The target is a DUF5666 domain-containing protein from Streptomyces sp. t39, possibly a single domain of it: MAVVHLGHHQAPAVGTTIDRVHAGATVSATVTLRSIRPTHSGRAAGVVTALAGGKSTIVTFSADAYRRHARILTPGTRLIVRGQVTDIDRQRVLDVRAAVEVTV

The starting binder is a nanobody: EVQLQESGGGLVQAGGSLRLSCAASGSISSAYAMGWYRQAPGKQREVVAVILSDGEILYVDSVKGRFTISRDNAKNTVYLQMNSLKPEDTAVYYCNVLFDVITGYQEWGKGTLVTVSS

The predicted pose of the binder on its target:
Amino acid sequence: MAVVHLGHHQAPAVGTTIDRVHAGATVSATVTLRSIRPTHSGRAAGVVTALAGGKSTIVTFSADAYRRHARILTPGTRLIVRGQVTDIDRQRVLDVRAAVEVTV
Amino acid sequence: EVQLQESGGGLVQAGGSLRLSCAASGSISSAYAMGWYRQAPGKQREVVAVILSDGEILYVDSVKGRFTISRDNAKNTVYLQMNSLKPEDTAVYYCNVLFDVITGYQEWGKGTLVTVSS
């Protein structure tokens, strides 16, 4: 499960599922990318897991966000991601706006 | 091209503070990201803190609440204020600027050593 960061500054030190974070919140988390695939209109969707807990979280990328980060979006990569928690078809997802590799 | 020069490293006791600076020889205002990475002996170089082009800031969990990244636009300089230092923070600290996220074009500083003694 991803580590959740609420609002303007502090992220929890321990991972919290995005199910416990209200829709609209902006969060950061350290995750491992498990899968990624292109969807319609240049967008993409994938699955991440936090190191602790192992729970999977669905991530989405706008076309611009996917294009910007495609170089580092390889399954197995550890990332710090930042994005907005949203609901799509009654499923809580993380819409990723920024990502960086943990190791380089 | 743009060159990055770190300063501010040194030896400090646990609980102490240091401020690292990274001066760029040219403009970094349009870079996708800039920040600090560190490499401890025998480990991979890992992210510490990053400022993204939209002003969003990311920290690795182990430094949250203790380290603060900032920038001075007028000076093309990025800072890392490191408070409440621990021996596990001992590493060579590198400045990085990612100019073009699509191609991966980026520049690295040469590093500055931070040693935190017990």

Numbering runs sequentially along each chain, with no antibody scheme. On the target, the site includes a helical patch (Arg67, Arg68, His69, Arg71), a strand surface (Ile80, Arg82, Ala98, Val100) and the C-terminal tail (Val102 to Val104). The binder's CDR1 and CDR3 face the helical patch, CDR2 faces the strands, and its framework pairs with the tail through backbone hydrogen bonds.

Every structure and outcome here comes from computation, and none has been measured. Each mutant is built on the baseline, the best design so far, and compared with it.

## Mutant 1

The binder's Leu58 rests on target Arg82 and Val100, while its Tyr59 grazes target Ile80 and its Gly104 grazes target Arg71. What do L58A, Y59E and G104A do together?

Prediction: The effect is strongly negative, and the binder cannot be placed reliably. Shortening the leucine probably removes useful nonpolar surface, though any of the edits could be responsible.

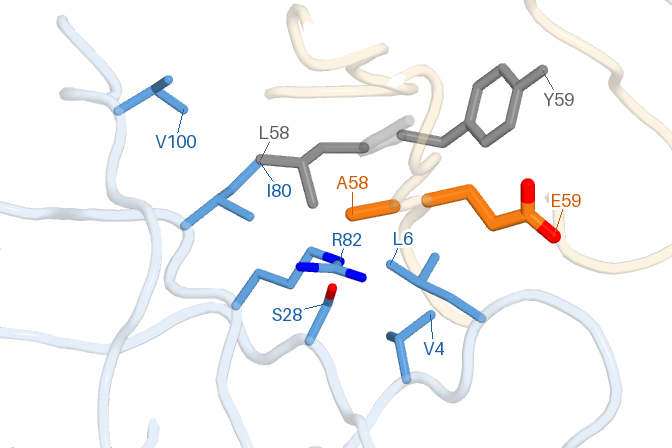
L58A and Y59E near target Ile80, Arg82 and Val100, with old side chains gray, new ones orange and target residues blue. Here and below, any dashes link polar atoms that lie close in one sampled model; the discussion ignores those that don't recur across predictions.

## Mutant 2

Val50 in CDR2 lightly touches target Val100, and Val101 in CDR3 lies against target Arg68. What happens when V50R and V101D give both a charge?

Prediction: A large negative effect follows, with no dependable model of the complex. Aspartate might seem a natural partner for arginine, but burying charges where valines sat may cost more than pairing returns.

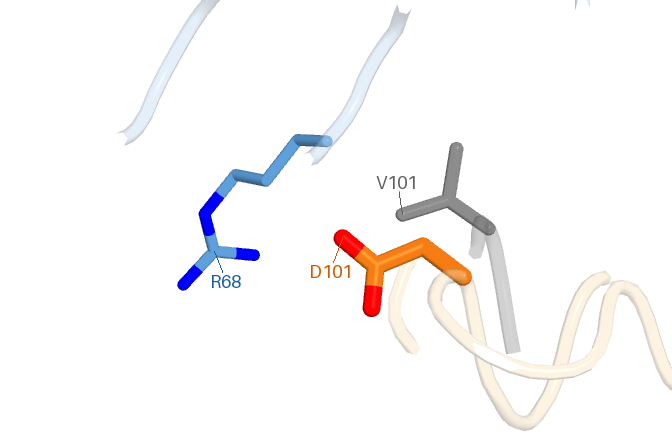
V101D beside target Arg68, laid onto the baseline pose.

## Mutant 3

In CDR2, Leu52 brushes target Ala98 and Val100, and Glu56 forms a salt bridge with target Arg82. How do L52D and E56D fare?

Prediction: The pair has a strongly negative effect and leaves the binding mode uncertain. E56D keeps its charge, whereas L52D brings a carboxylate to a nonpolar patch, making it the likelier culprit.

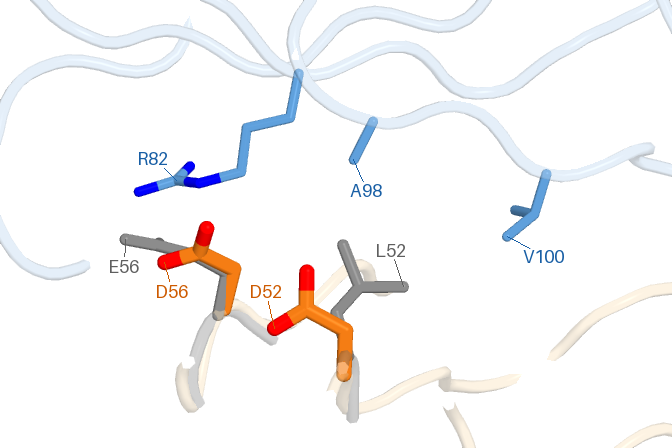
E56D and L52D with target Arg82, Ala98 and Val100, laid onto the baseline pose.

## Mutant 4

Neither Ala33 in CDR1 nor Ile57 in CDR2 keeps steady contact with the target. What comes of adding hydroxyls with A33S and I57T?

Prediction: The effect is positive, and both edits enter the baseline. Ser33 still has no consistent partner, and Thr57 only skims target Arg82, so the contacts do not explain the gain.

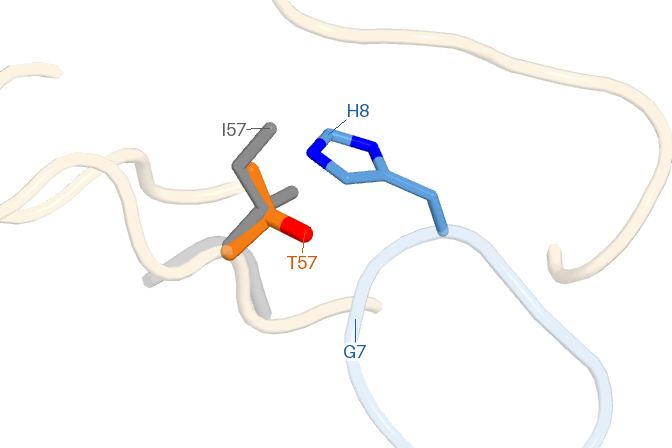
I57T with target Gly7 and His8.

## Mutant 5

The binder's Leu52 just reaches target Ala98, and its Leu98 just reaches target Arg71. What should we expect from L52R with L98I?

Prediction: The result is heavily negative, and no convincing complex emerges. Position 52 may dislike charge of either sign beside this nonpolar spot, although isoleucine's branching could also disturb the base of CDR3.

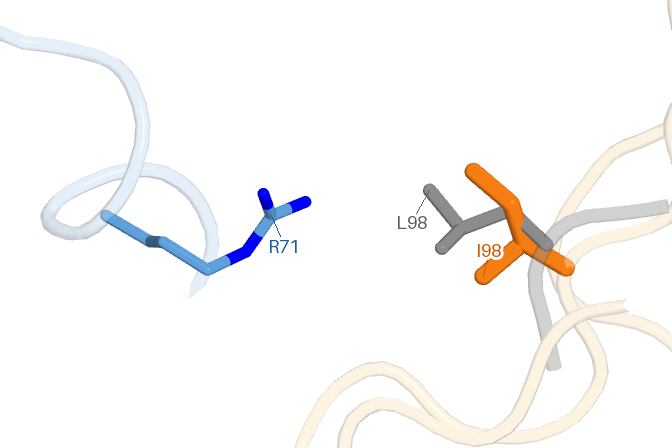
L98I near target Arg71, laid onto the baseline pose.

## Mutant 6

The binder's Glu56 pairs with target Arg82, its Leu58 covers target Arg82 and Val100, and its Gly104 skims target Arg71. Where do E56Y, L58V and G104Y lead?

Prediction: Their combined effect is negative. Tyr56 still lies against target Arg82 but cannot form the salt bridge, Val58 meets target Ile80 instead of the leucine's partners, and Tyr104 leans on target Arg71. That added contact apparently fails to offset the losses.

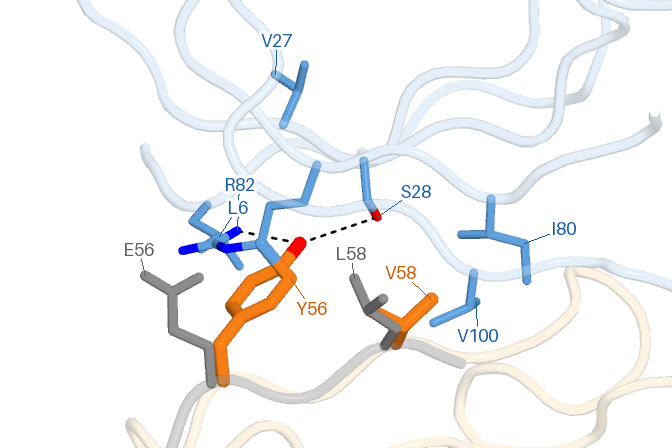
E56Y and L58V among target residues including Ile80, Arg82 and Val100.

## Mutant 7

Gly104 in CDR3 makes only glancing contact with target Arg71. What does G104S do by itself?

Prediction: The edit has a negative effect. Serine touches the arginine just as lightly, so contacts offer no explanation. Perhaps the loop needs a backbone conformation that glycine adopts most easily.

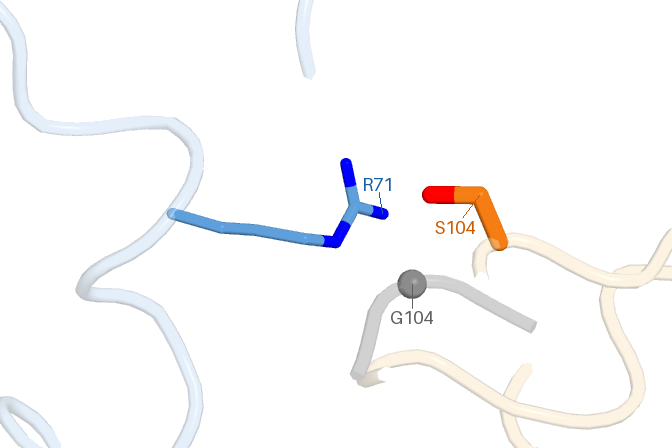
G104S beside target Arg71.

## Mutant 8

Ile102 in CDR3 sits at the fringe of target Arg67 and Arg71. How does the smaller, polar side chain of I102T fare?

Prediction: Here the effect is strongly positive, and I102T is carried forward. Thr102 hydrogen bonds to the backbone of target Arg68, through both its own backbone and its side chain. The binder's Tyr32 and Val101 also settle against target His69, and Tyr32 gains a hydrogen bond to the backbone of target Ala99. Threonine probably seats the loop more closely on the helix.

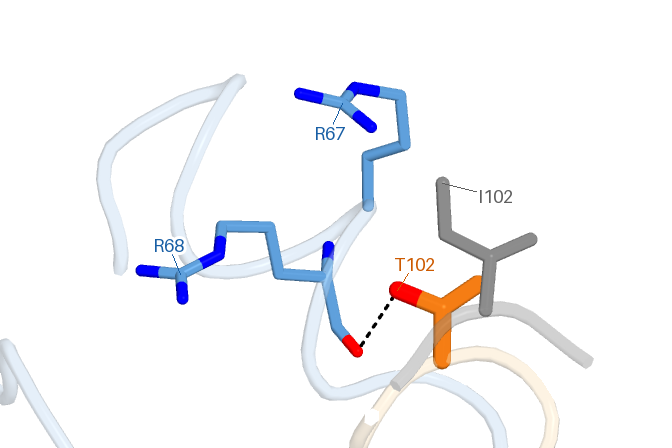
I102T with target Arg67 and Arg68.

## Mutant 9

Tyr32 in CDR1 lies against target Arg68 and His69, hydrogen bonding to His69 and to the backbone of target Ala99. What does Y32W do?

Prediction: On this baseline the effect is strongly negative, and the binder finds no reliable position. Tryptophan lacks the hydroxyl, and its larger ring may not fit while the surrounding residues stay as they are.

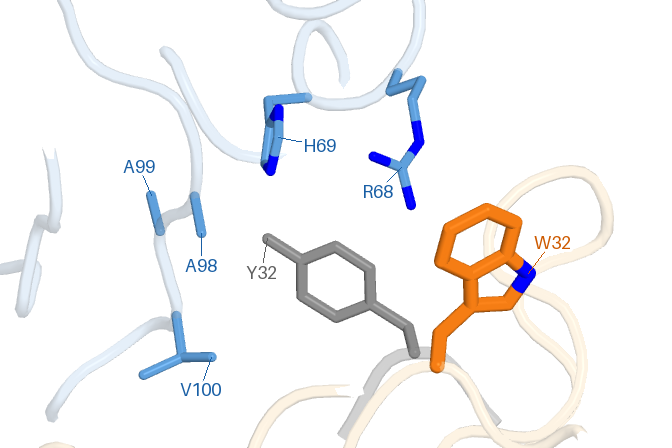
Y32W among target Arg68, His69, Ala98, Ala99 and Val100, laid onto the baseline pose.

## Mutant 10

The binder's Val50 now rests on target Val100, and its Tyr59 brushes target Ile80. What follows from V50Y and Y59F?

Prediction: The effect is sharply negative, without a trustworthy pose. Y59F removes only a hydroxyl, so crowding at position 50 is the more plausible cause. That would fit the earlier mutant with a bulky arginine there.

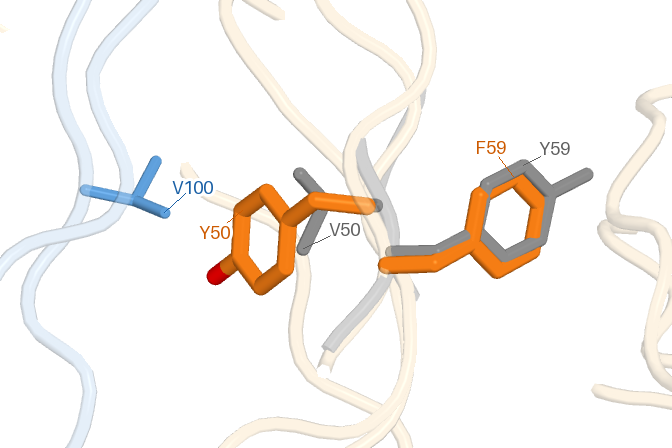
V50Y against target Val100, laid onto the baseline pose.

## Mutant 11

The binder's Val101 contacts target Arg68 and His69, and its backbone hydrogen bonds to target Arg71. What happens when V101P constrains that backbone?

Prediction: The effect is about neutral, so the baseline stays. Proline keeps the target Arg68 contact and Arg71 bond but leaves His69. The binder's Arg45 gains packing with target Val104, while its Tyr32 loses the bond to target Ala99 and its Glu46 loses a salt bridge to target Arg78 and contact with target Val102. These changes seem to balance.

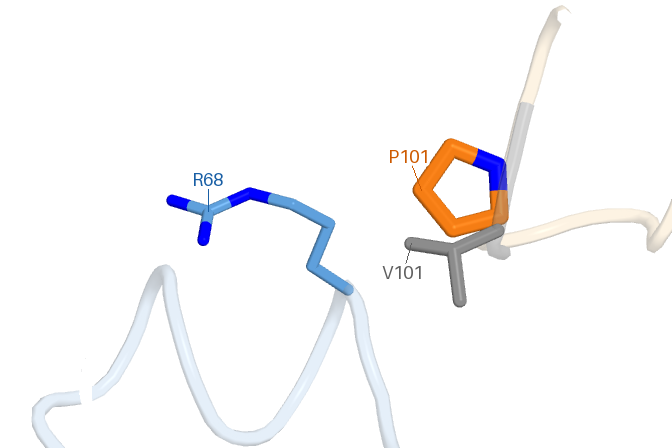
V101P beside target Arg68, with the old binder laid onto the new pose.

## Mutant 12

Ser33 in CDR1 now makes faint contact with target Val100. How does S33F change things?

Prediction: A strongly negative effect appears, and the complex cannot be modelled with confidence. Phenylalanine suits valine chemically, but a position that accommodates alanine and serine probably lacks room for a ring.

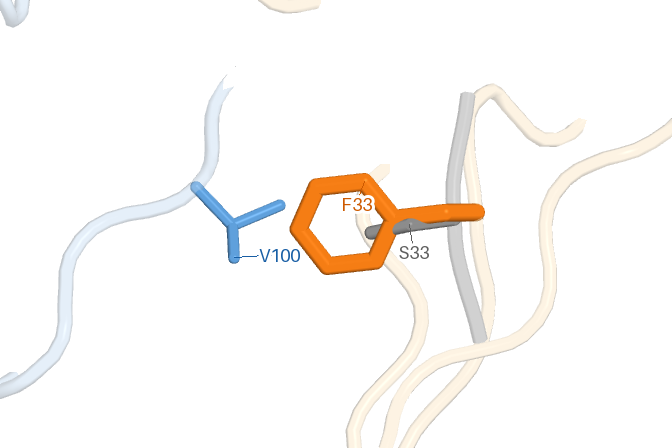
S33F near target Val100, laid onto the baseline pose.

## Mutant 13

The binder's Tyr32 engages target Arg68, His69 and Ala99, its Glu56 pairs with target Arg82, and its Val101 meets target Arg68, His69 and Arg71. What do Y32W, E56D and V101P do in combination?

Prediction: Together they have a positive effect, and all three join the baseline. The pose shifts. Trp32 and Pro101 lie against target Arg68, Pro101 keeps the backbone bond to target Arg71, and Asp56 preserves the salt bridge. The binder's Arg45 gains contact with target Val104, although its Thr102 loses the side-chain bond to target Arg68 and its Glu46 lets go of target Arg78 and Val102.

Alone, Y32W is strongly negative and V101P neutral, so context matters. The shift may make room for tryptophan, but no single edit can take the credit.

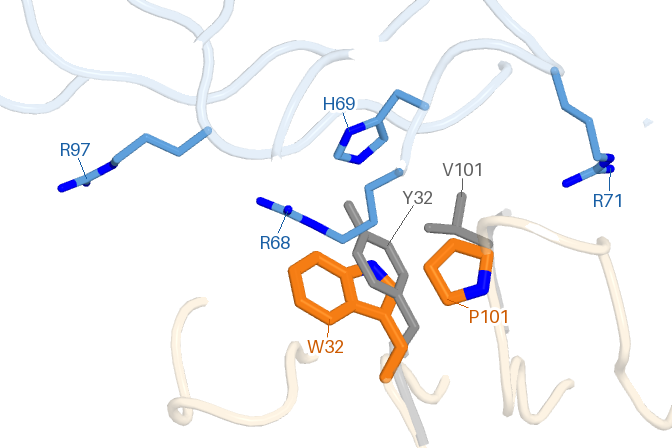
Y32W and V101P with target Arg68, His69, Arg71 and Arg97, the old binder laid onto the new pose.

## Mutant 14

The binder's Tyr59 grazes target Ile80, while its Thr103 and Gly104 graze target Arg71. What is the effect of Y59F, T103W and G104F?

Prediction: It is negative. Phe59 keeps its light contact, Trp103 finds no steady partner, and Phe104 rests on target Arg71. The binder's Thr102 gains packing with target Arg67, but its Pro101 loses the bond to target Arg71 and its Val47 leaves target Ile80. Replacing the glycine and adding bulk may distort CDR3.

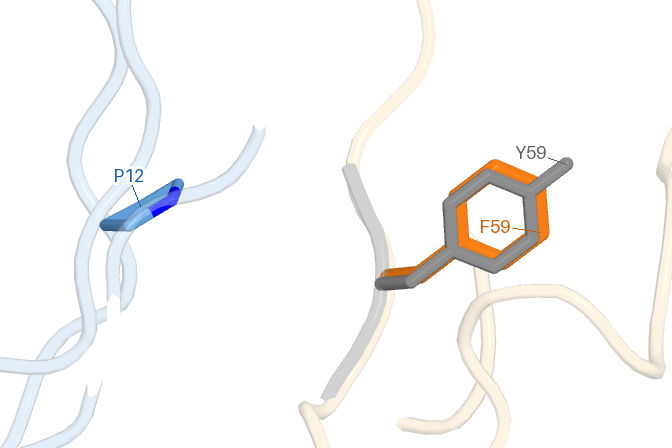
Y59F with target Pro12.

## Mutant 15

The binder's Asp56 forms the salt bridge to target Arg82, and its Thr102 lightly touches target Arg67, Arg68 and Arg71. How do D56W and T102D fare?

Prediction: The net effect is strongly negative. Trp56 lies against target Thr26 and Arg82 without a charge pair, Asp102 forms a salt bridge with target Arg67, and the binder's Pro101 loses its bond to target Arg71. The new salt bridge apparently cannot replace what is lost.

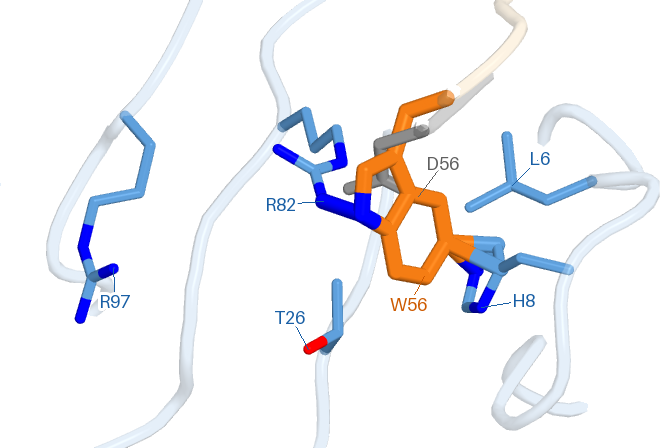
D56W among target residues including Thr26, Arg82 and Arg97.

## Mutant 16

The binder's Thr57 skims target Ser28 and Arg82, its Leu58 sits against target Ile80 and Arg82, and its Gly104 brushes target Arg71. What do T57V, L58Y and G104Y bring?

Prediction: They bring a large negative effect and no credible pose. Tyrosine may crowd the leucine's place, and losing the glycine probably adds to the cost, but the edits cannot be separated.

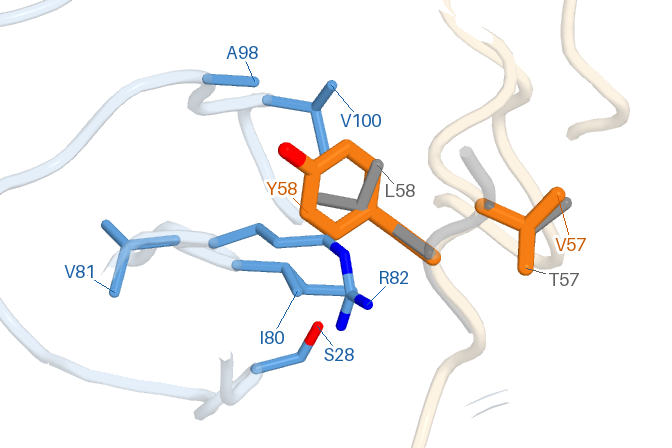
L58Y and T57V near target Ser28, Ile80, Arg82 and Val100, laid onto the baseline pose.

## What this target wants

The best design is mutant 13, carrying Y32W, A33S, E56D, I57T, V101P and I102T. It is predicted to be far better than the start, with a confidently modelled interface: EVQLQESGGGLVQAGGSLRLSCAASGSISSAWSMGWYRQAPGKQREVVAVILSDGDTLYVDSVKGRFTISRDNAKNTVYLQMNSLKPEDTAVYYCNVLFDPTTGYQEWGKGTLVTVSS

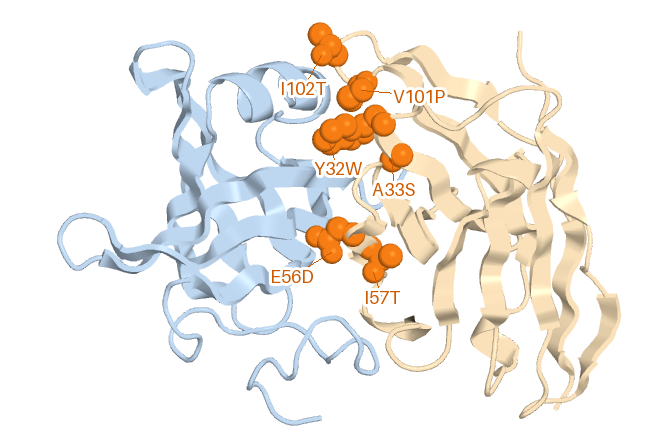
The final complex, with the target pale blue, the binder pale orange and side chains that differ from the start as orange spheres.

Along the target's tail, the modelled interface relies on backbone pairing by the binder's Arg45 and Val47, with packing from its Tyr37, Gln44 and Trp108. No mutant tests these positions.

On the strands, the predictions favor an acidic binder residue at 56 facing target Arg82, with aliphatic Val50, Leu52 and Leu58 covering target Val100, Ala98 and Ile80. This evidence comes from combined edits.

At the helix, they favor threonine at binder position 102, the clearest single gain, along with valine or proline at 101 against target Arg68 and glycine at 104. Position 32 takes an aromatic, with tryptophan favored only alongside Asp56 and Pro101.

The predictions argue against charges at binder positions 50 and 52, rings at 33, 50 and 56, resizing Leu58, and replacing Gly104. Although the site is rich in arginine, every mutant that adds an acidic residue fares worse.